# Designing a nanobody against a ribbon-helix-helix antitoxin

The target is a ribbon-helix-helix domain protein from Bacillota, the antitoxin component of a toxin-antitoxin system. The sequence used may be just one domain of it. The site is mostly helical, with some loop residues, and mixes hydrophobic and charged side chains.

Target sequence: MMEAIYTFNGKDITMNVCLQIRAVVNIIQEQLNLSFEDAMLEFYRSETYKTLQQTENALWAESPEFITDMFFAEREGREF

Starting nanobody (VHH), 112 residues: EVQLVESGGGLVQAGGSLRLSCVASGITSGLLFMAWYRQPPGNERDWVATIFIELIEYADSVKGRFTVSRDNAKNTLYLQMNSLEPEDTATYYCWDVERDIWGQGTLVTVSS

This is the structural model for those sequences.
């Protein structure tokens, strides 16, 4: 069978990635005072999101706080 | 308080079509981040498709054959399955990722 869109070491980790996106988006919601939809759009447009999709780097396995810090560093033009 | 109920499963011949429904109750903000998964007999759940607002991604194995759509007025997510193959046999589940809840599943059996 064809592999799922998100794999790591040959395993389908799409559920793990989705749960991480939700957790990161919830933090963004709180910190920017946004709706879920607007926070999702902010994250979707970021390079941090694109990096998360490249599952071989194992970013999906980091804490949601780590991923969110990366997002805000990018948003603010800071090196992470 | 939010509940998802899948329906539309059944027995179909290879090459046939089915449309699955996932009806959400108790929500007020729509079906923003949803997914379809399937669990073949004796196996783990496999990802089928993800819908994020208007952005839809499909597993390679179903791309071109399956289509996700949404009717916000009915709080319903659909999975249109065409050109069904025996390997599509599974219990199909919808997952509301925003709220982290799953439906009970609906069985699809594709016979040769």
């Amino acid at each position: 069978m064809m592999e799922a869109i998100y794999t790591f070491n040959g395993k389908d980790i799409t559920m793990n990635v989705c749960l991480q996106i939700r957790a990161v988006v919830n933090i963004i919601q709180e910190q920017l005072n946004l709706s879920f939809e607007d926070a999702m759009l902010e994250f979707y447009r970021s390079e941090t999101y694109k990096t998360l999709q490249q599952t071989e780097n194992a970013l999906w396995a980091e804490s949601p706080e780590f991923i969110t810090d990366m997002f805000f560093a990018e948003r603010e033009g800071r090196e992470f | 308080e939010v509940q998802l109920v899948e329906s539309g499963g059944g027995l179909v011949q290879a090459g046939g079509s089915l449309r699955l429904s996932c009806v959400a109750s108790g929500i007020t903000s729509g079906l923003l981040f949803m997914a379809w998964y399937r669990q073949p007999p004796g196996n783990e759940r496999d990802w089928v498709a993800t819908i994020f607002i208007e952005l839809i991604e499909y597993a390679d194995s179903v791309k071109g054959r399956f289509t996700v759509s949404r009717d916000n007025a009915k709080n319903t997510l659909y999975l249109q399955m065409n050109s069904l193959e025996p390997e599509d046999t599974a219990t199909y589940y919808c997952w509301d990722v925003e709220r982290d809840i799953w439906g009970q599943g609906t069985l699809v059996t594709v016979s040769s």

All structures and binding effects here are computed, not measured. Numbering runs sequentially along each chain and follows no antibody scheme. Each round applies its swaps to the running best, and residues belong to the nanobody unless marked as the target's.

## The CDR loops against the target's helices

Round 1 tries F52Y/V97A. F52 in CDR2 rests against target M40 and Y44, and V97 in CDR3 against target C18. The pair is expected to hurt badly, so the starting design stays. The variant cannot be placed reliably on the target, leaving no way to tell whether the added hydroxyl or the shortened side chain is responsible.

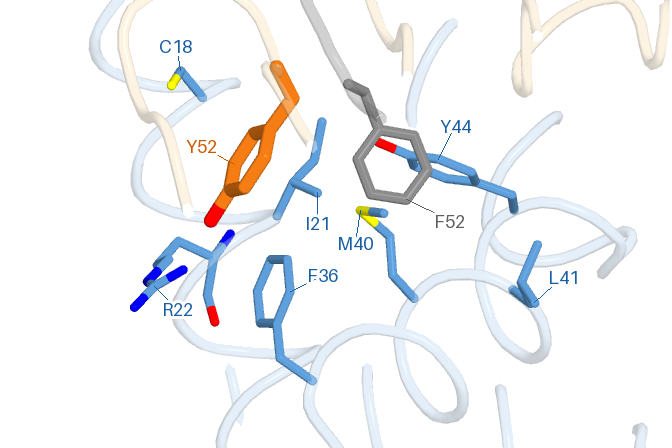
F52Y, with the old side chain gray, the new one orange and target residues, including M40 and Y44, blue. Here and below, any dashes link polar atoms that lie close in one sampled model; the text goes by what most predictions agree on, which may be fewer bonds.

Round 2 makes L32F/E54R. L32 in CDR1 touches target E37, while E54 in CDR2 has no lasting partner. These swaps are expected to help, and both enter the running best. F32 reaches target M40 as well as E37, and R54 grazes target L41. The ring may cover more hydrophobic surface, though the charge reversal could also contribute.

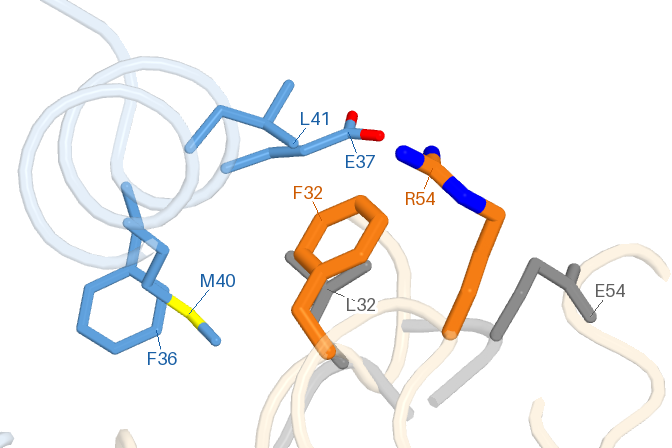
L32F/E54R beside target F36, E37, M40 and L41.

In round 3, L55N/E98Q replaces a CDR2 leucine lying against target Y44 and a CDR3 glutamate that touches target F36 and has a backbone hydrogen bond to target R22. The combination is expected to help and is carried forward. N55 hydrogen-bonds to target Y49, Q98 keeps target F36 and hydrogen-bonds to target E37, and D100 gains a salt bridge with target R22. An amide plausibly suits position 98 because it can donate a hydrogen bond to a carboxylate that glutamate would repel.

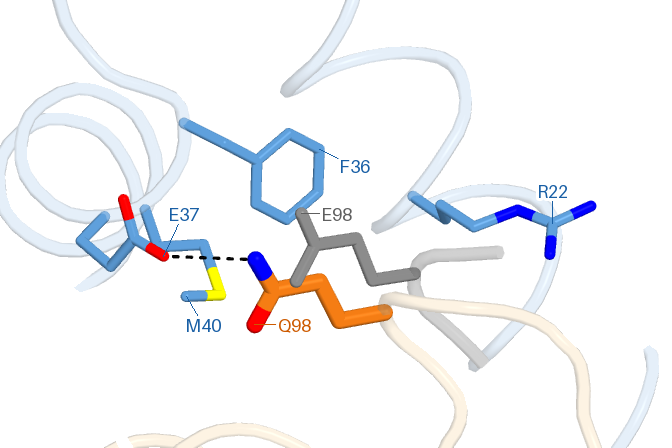
E98Q among target R22, F36, E37 and M40.

Round 4 tests V97P/Q98V. V97 contacts target C18 and has a backbone hydrogen bond to target R22, while Q98 engages target F36 and E37. Together the swaps are expected to hurt severely and are dropped. No dependable complex emerges. Proline may distort the loop, and valine's side chain cannot hydrogen-bond, but neither effect is isolated.

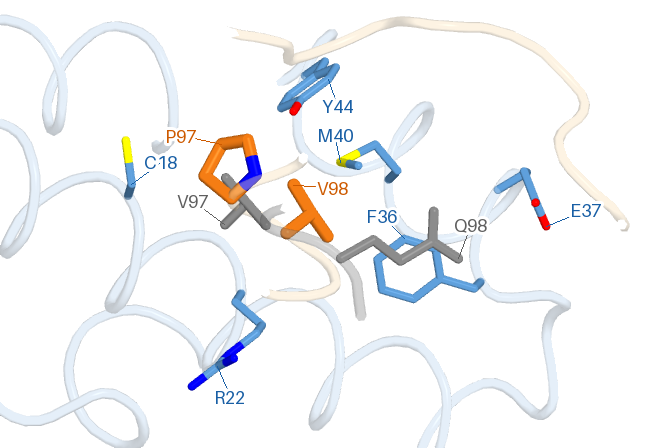
V97P/Q98V with target C18, R22, F36 and E37 nearby.

Round 5, F32Y, adds a hydroxyl to the ring lying against target E37 and M40. This alone is expected to hurt greatly, and F32 stays. Y32 keeps both contacts and adds a hydrogen bond to target E37, but W47 and E57 lose target Y6, and D100 loses its salt bridge. The new bond may come at the price of a poorer fit elsewhere.

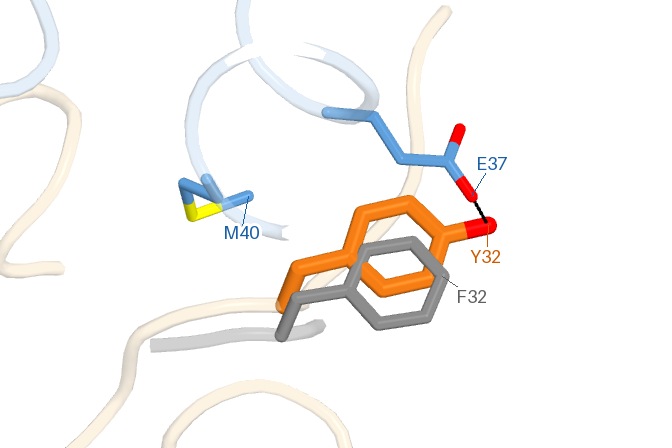
F32Y next to target E37 and M40.

## CDR2 and the target's tyrosines

Round 6 uses N55G to remove the side chain that hydrogen-bonds to target Y49. The swap is expected to hurt, so asparagine remains. Glycine holds no stable contact, and the contacts with target Y6 and the D100 salt bridge also go. The lost hydrogen bond is a likely cause, perhaps along with a looser loop.

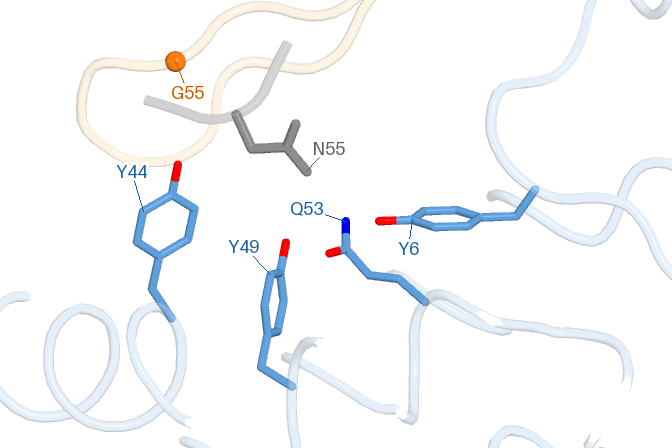
N55G with target Y6, Y44, Y49 and Q53.

In round 7, F52S takes away a ring nestled among target I21, M40, Y44 and Y49. Little change is expected, and the running best keeps F52. Serine only brushes target M40, while F32 and F33 pick up target F36. Those gains may compensate, suggesting that a well-packed residue need not be indispensable.

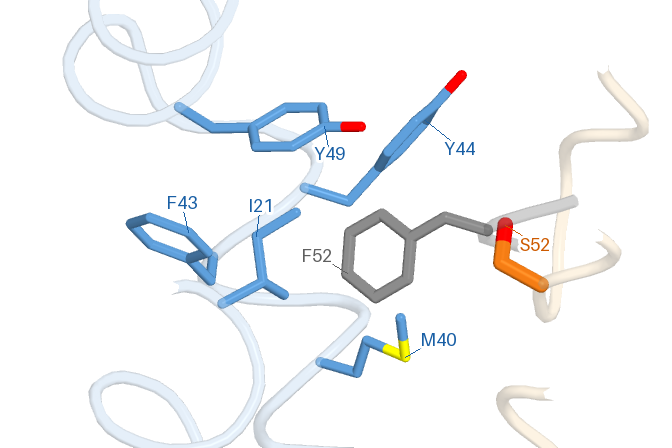
F52S amid target I21, M40, F43, Y44 and Y49.

## The hydrophobic center and its polar rim

Round 8 combines F33W/Q98E. F33 in CDR1 sits against target C18, I21 and M40, and Q98 touches target F36 and bonds to target E37. The pair is expected to hurt substantially and is discarded. W33 reaches further, to target M2, R22 and F36, but the nanobody shifts, and framework Y37 loses its hydrogen bond to the backbone of target M15. E98 no longer bonds to target E37. Added bulk, restored negative charge or both could explain the result.

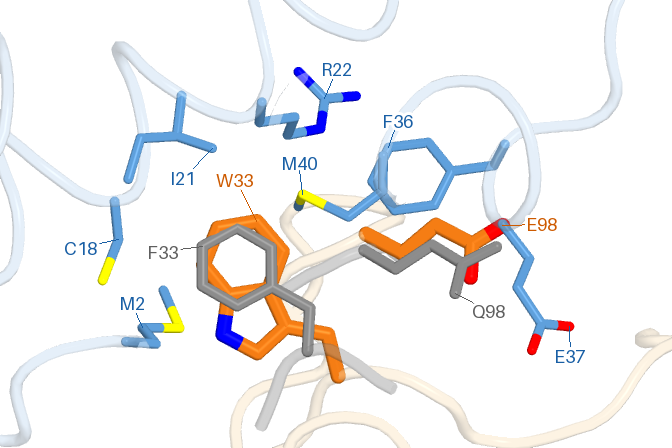
F33W/Q98E with target residues including C18, I21, R22, F36 and E37.

Round 9 introduces N55K/V97F, changing the residue bonded to target Y49 and the one contacting target C18 and R22. These swaps are expected to hurt a great deal, and neither is kept. The modelled placement is too uncertain to read contacts from, so crowding by the larger side chains is only a guess.

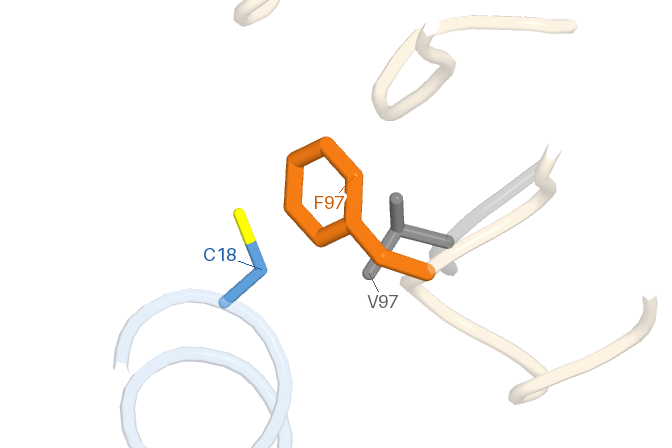
V97F beside target C18.

Round 10 makes I53L/D100G. I53 in CDR2 leans on target M40, L41 and Y44, and D100 in CDR3 pairs with target R22. The expected effect is roughly neutral, leaving the running best as it is. Leucine keeps the same partners, whereas glycine hardly reaches target R22, and N55 loses its hydrogen bond. The salt bridge may be worth little, or a new contact between F33 and target F36 may offset the losses.

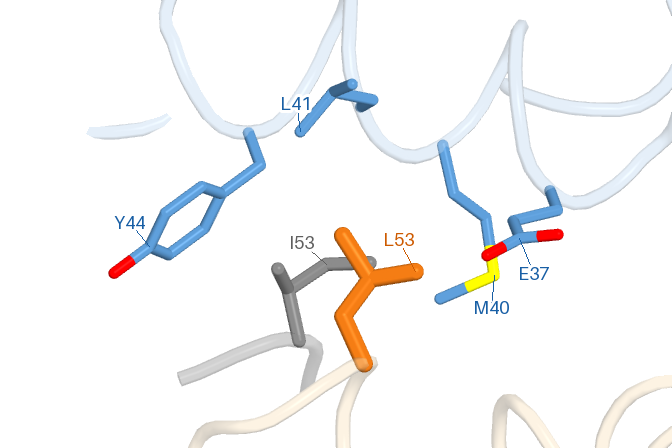
I53L against target E37, M40, L41 and Y44.

Round 11, F32L/N55L, puts the starting leucines back where F32 touches target E37 and M40 and N55 bonds to target Y49. The reversal is expected to hurt and is not adopted. L32 loses target M40, and L55 only skims target Y44 and Y49. This fits a role for the ring, the amide or both in the earlier gains.

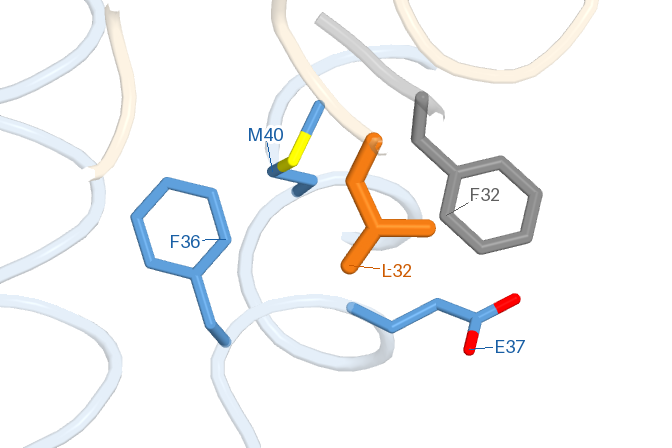
F32L near target F36, E37 and M40.

## The target's N-terminal loop and the adjoining helical face

Round 12 tries E57Q, removing the charge from a CDR2 residue lying along target I5 and Y6. It is expected to help, and Q57 joins the running best. Glutamine keeps the same neighbors, while F32 slips away from target E37, so the contacts do not explain the gain. A neutral amide may be cheaper to shield from water, or better tolerated by an acidic target.

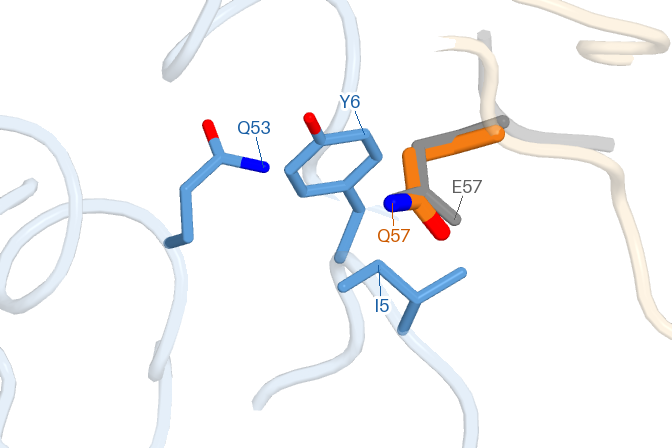
E57Q alongside target I5, Y6 and Q53.

In round 13, F32T/F33V replaces both CDR1 rings. F32 now only grazes target M40, while F33 rests on target C18 and I21. The change is expected to hurt heavily, so both rings stay. T32 meets target F36 and E37, and V33 meets target F36 and M40 in place of its former partners. S29 and Y37 lose their hydrogen bonds. The short, branched side chains probably cannot fill the same space.

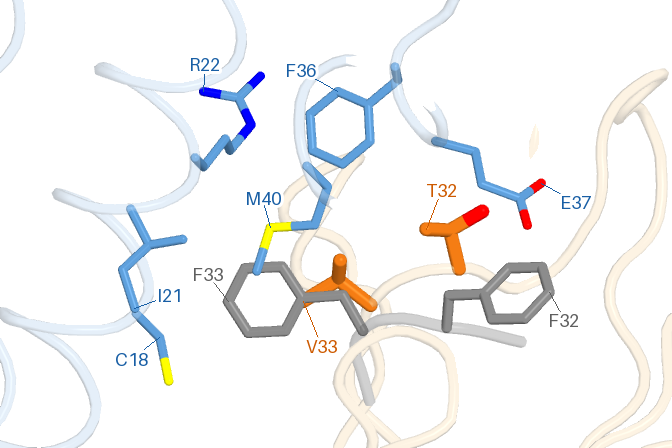
F32T/F33V with target residues including C18, I21, F36, E37 and M40.

Round 14 tests F32W/W95L, enlarging the ring near target M40 and shrinking the CDR3 residue that spans target M15, C18 and L19. Expected to hurt sharply, the pair is set aside. There is no trustworthy arrangement to inspect. Leucine may cover the helix less well than the broad indole, but F32W could share the blame.

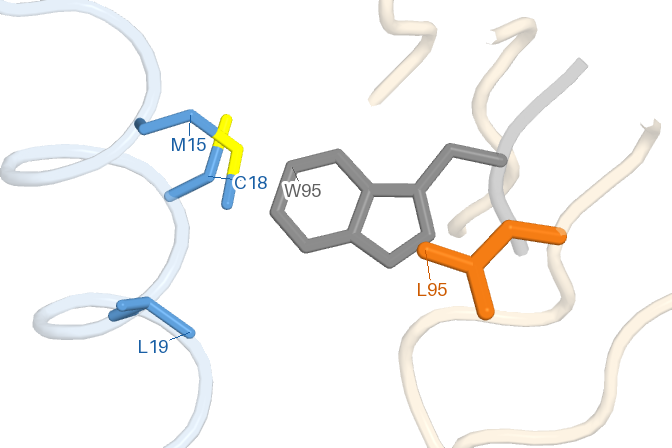
W95L facing target M15, C18 and L19.

## Around target E37 and M40

Round 15 applies Q57E/Q98L. Q57 lies along target I5 and Y6, and Q98 contacts target F36 and bonds to target E37. The swaps are expected to hurt severely, and both glutamines remain. The variant finds no convincing placement. It undoes the gain of round 12, and leucine's inability to replace the amide's hydrogen bond probably adds to the cost.

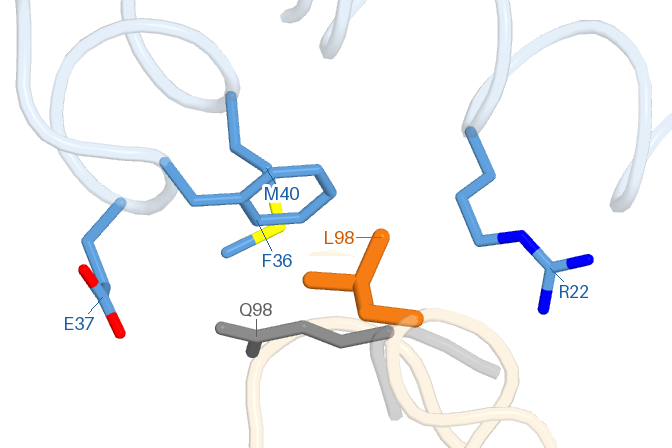
Q98L laid onto the earlier design's pose, with target R22, F36, E37 and M40.

Round 16 pairs F52Y/Q98G, altering the ring among target I21, M40, Y44 and Y49 and the amide at target F36 and E37. This is expected to hurt badly and is not retained. Y52 keeps its neighbors and adds a hydrogen bond to the backbone of target M40, while G98 makes only glancing contact with target R22 and F36. Losing glutamine seems the likelier cause, although tyrosine is never tested alone here.

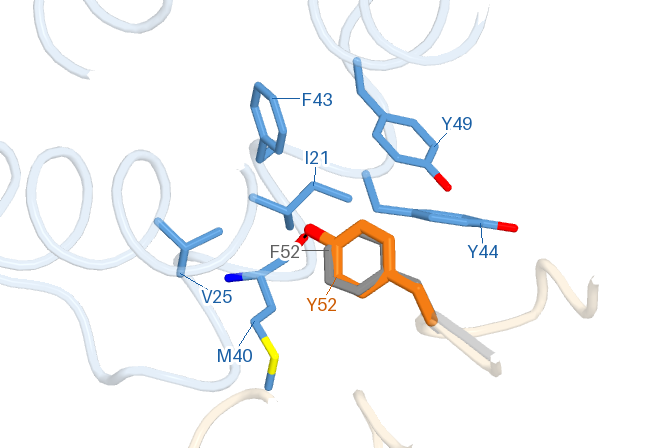
F52Y among target residues including I21, M40, Y44 and Y49.

Round 17 makes S29A/T50N. S29 in CDR1 hydrogen-bonds to target E37, and T50 in CDR2 lightly touches target Y6, T14 and C18. The pair is expected to hurt greatly, so neither swap goes forward. Neither new residue holds a contact, the nanobody shifts, and Y37 loses its bond to target M15. The missing serine hydroxyl or a poor fit for asparagine may unseat it.

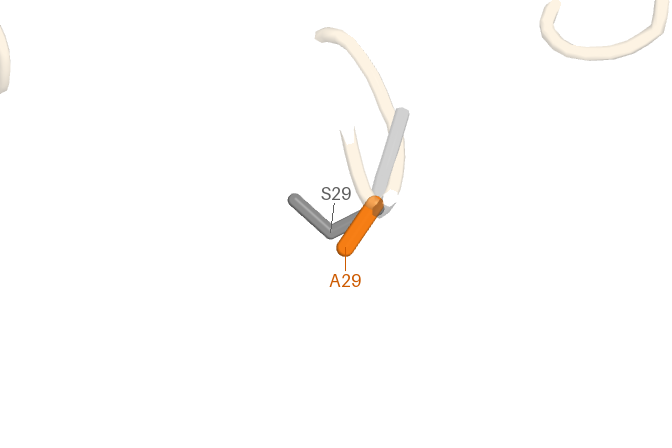
S29A, with the old binder laid onto the new pose and no target residue close enough to draw.

Round 18 tries F32W/R99Y, where F32 skims target M40 and R99 in CDR3 skims target E37. The swaps are expected to hurt, and the running best stands. W32 settles against target E37 and M40, and Y99 brushes target R22, but W47 loses target I5 and Y6, and Q57 loses target I5. Closer packing on the helix may pull the nanobody off the loop.

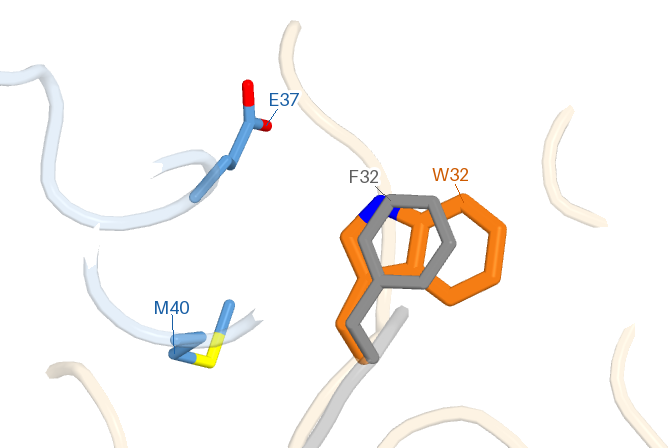
F32W beside target E37 and M40.

## The whole interface

The best design overall comes from round 12 and carries L32F/E54R/L55N/E57Q/E98Q. It is predicted to bind far better than the start, with a confidently modelled interface.

Final sequence: EVQLVESGGGLVQAGGSLRLSCVASGITSGLFFMAWYRQPPGNERDWVATIFIRNIQYADSVKGRFTVSRDNAKNTLYLQMNSLEPEDTATYYCWDVQRDIWGQGTLVTVSS

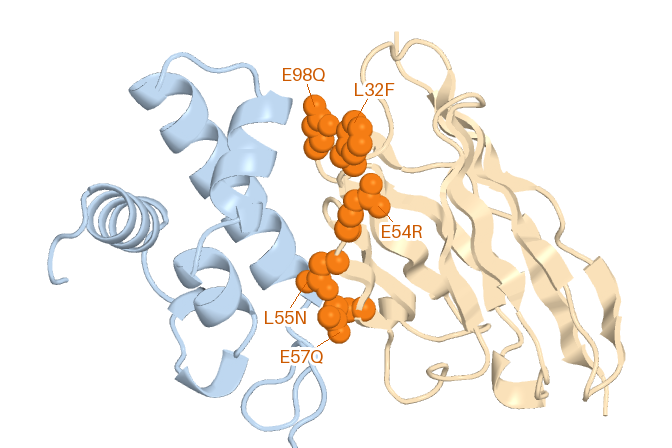
The final complex, with the target pale blue, the nanobody pale orange and side chains that differ from the start as orange spheres.

The predictions favor an aromatic center, with F33 on target C18 and I21 and W95 across target M15, C18 and L19, although neither is swapped alone. Unvaried framework residues complete it: Y37 and W102 meet target M15, and W47 meets target I5, Y6 and T14. CDR2 packing appears more forgiving, tolerating serine at 52 and, alongside D100G, leucine at 53.

Around that center, the predictions favor neutral polar side chains: asparagine at 55 for target Y49, glutamine at 57 along target I5 and Y6, and glutamine at 98 and serine at 29 for target E37. Single swaps support the choices at 55 and 57, while the others rest on pairs. Phenylalanine fares best at 32, and valine is the safest choice at 97.

They disfavor tyrosine at 32, glutamate at 57 and probably at 98, and combinations that strip away the amide at 98 or resize the central aromatics. Extra bulk or an added hydrogen bond is no assurance of better predicted binding, particularly when the framework loses contact with the target in exchange.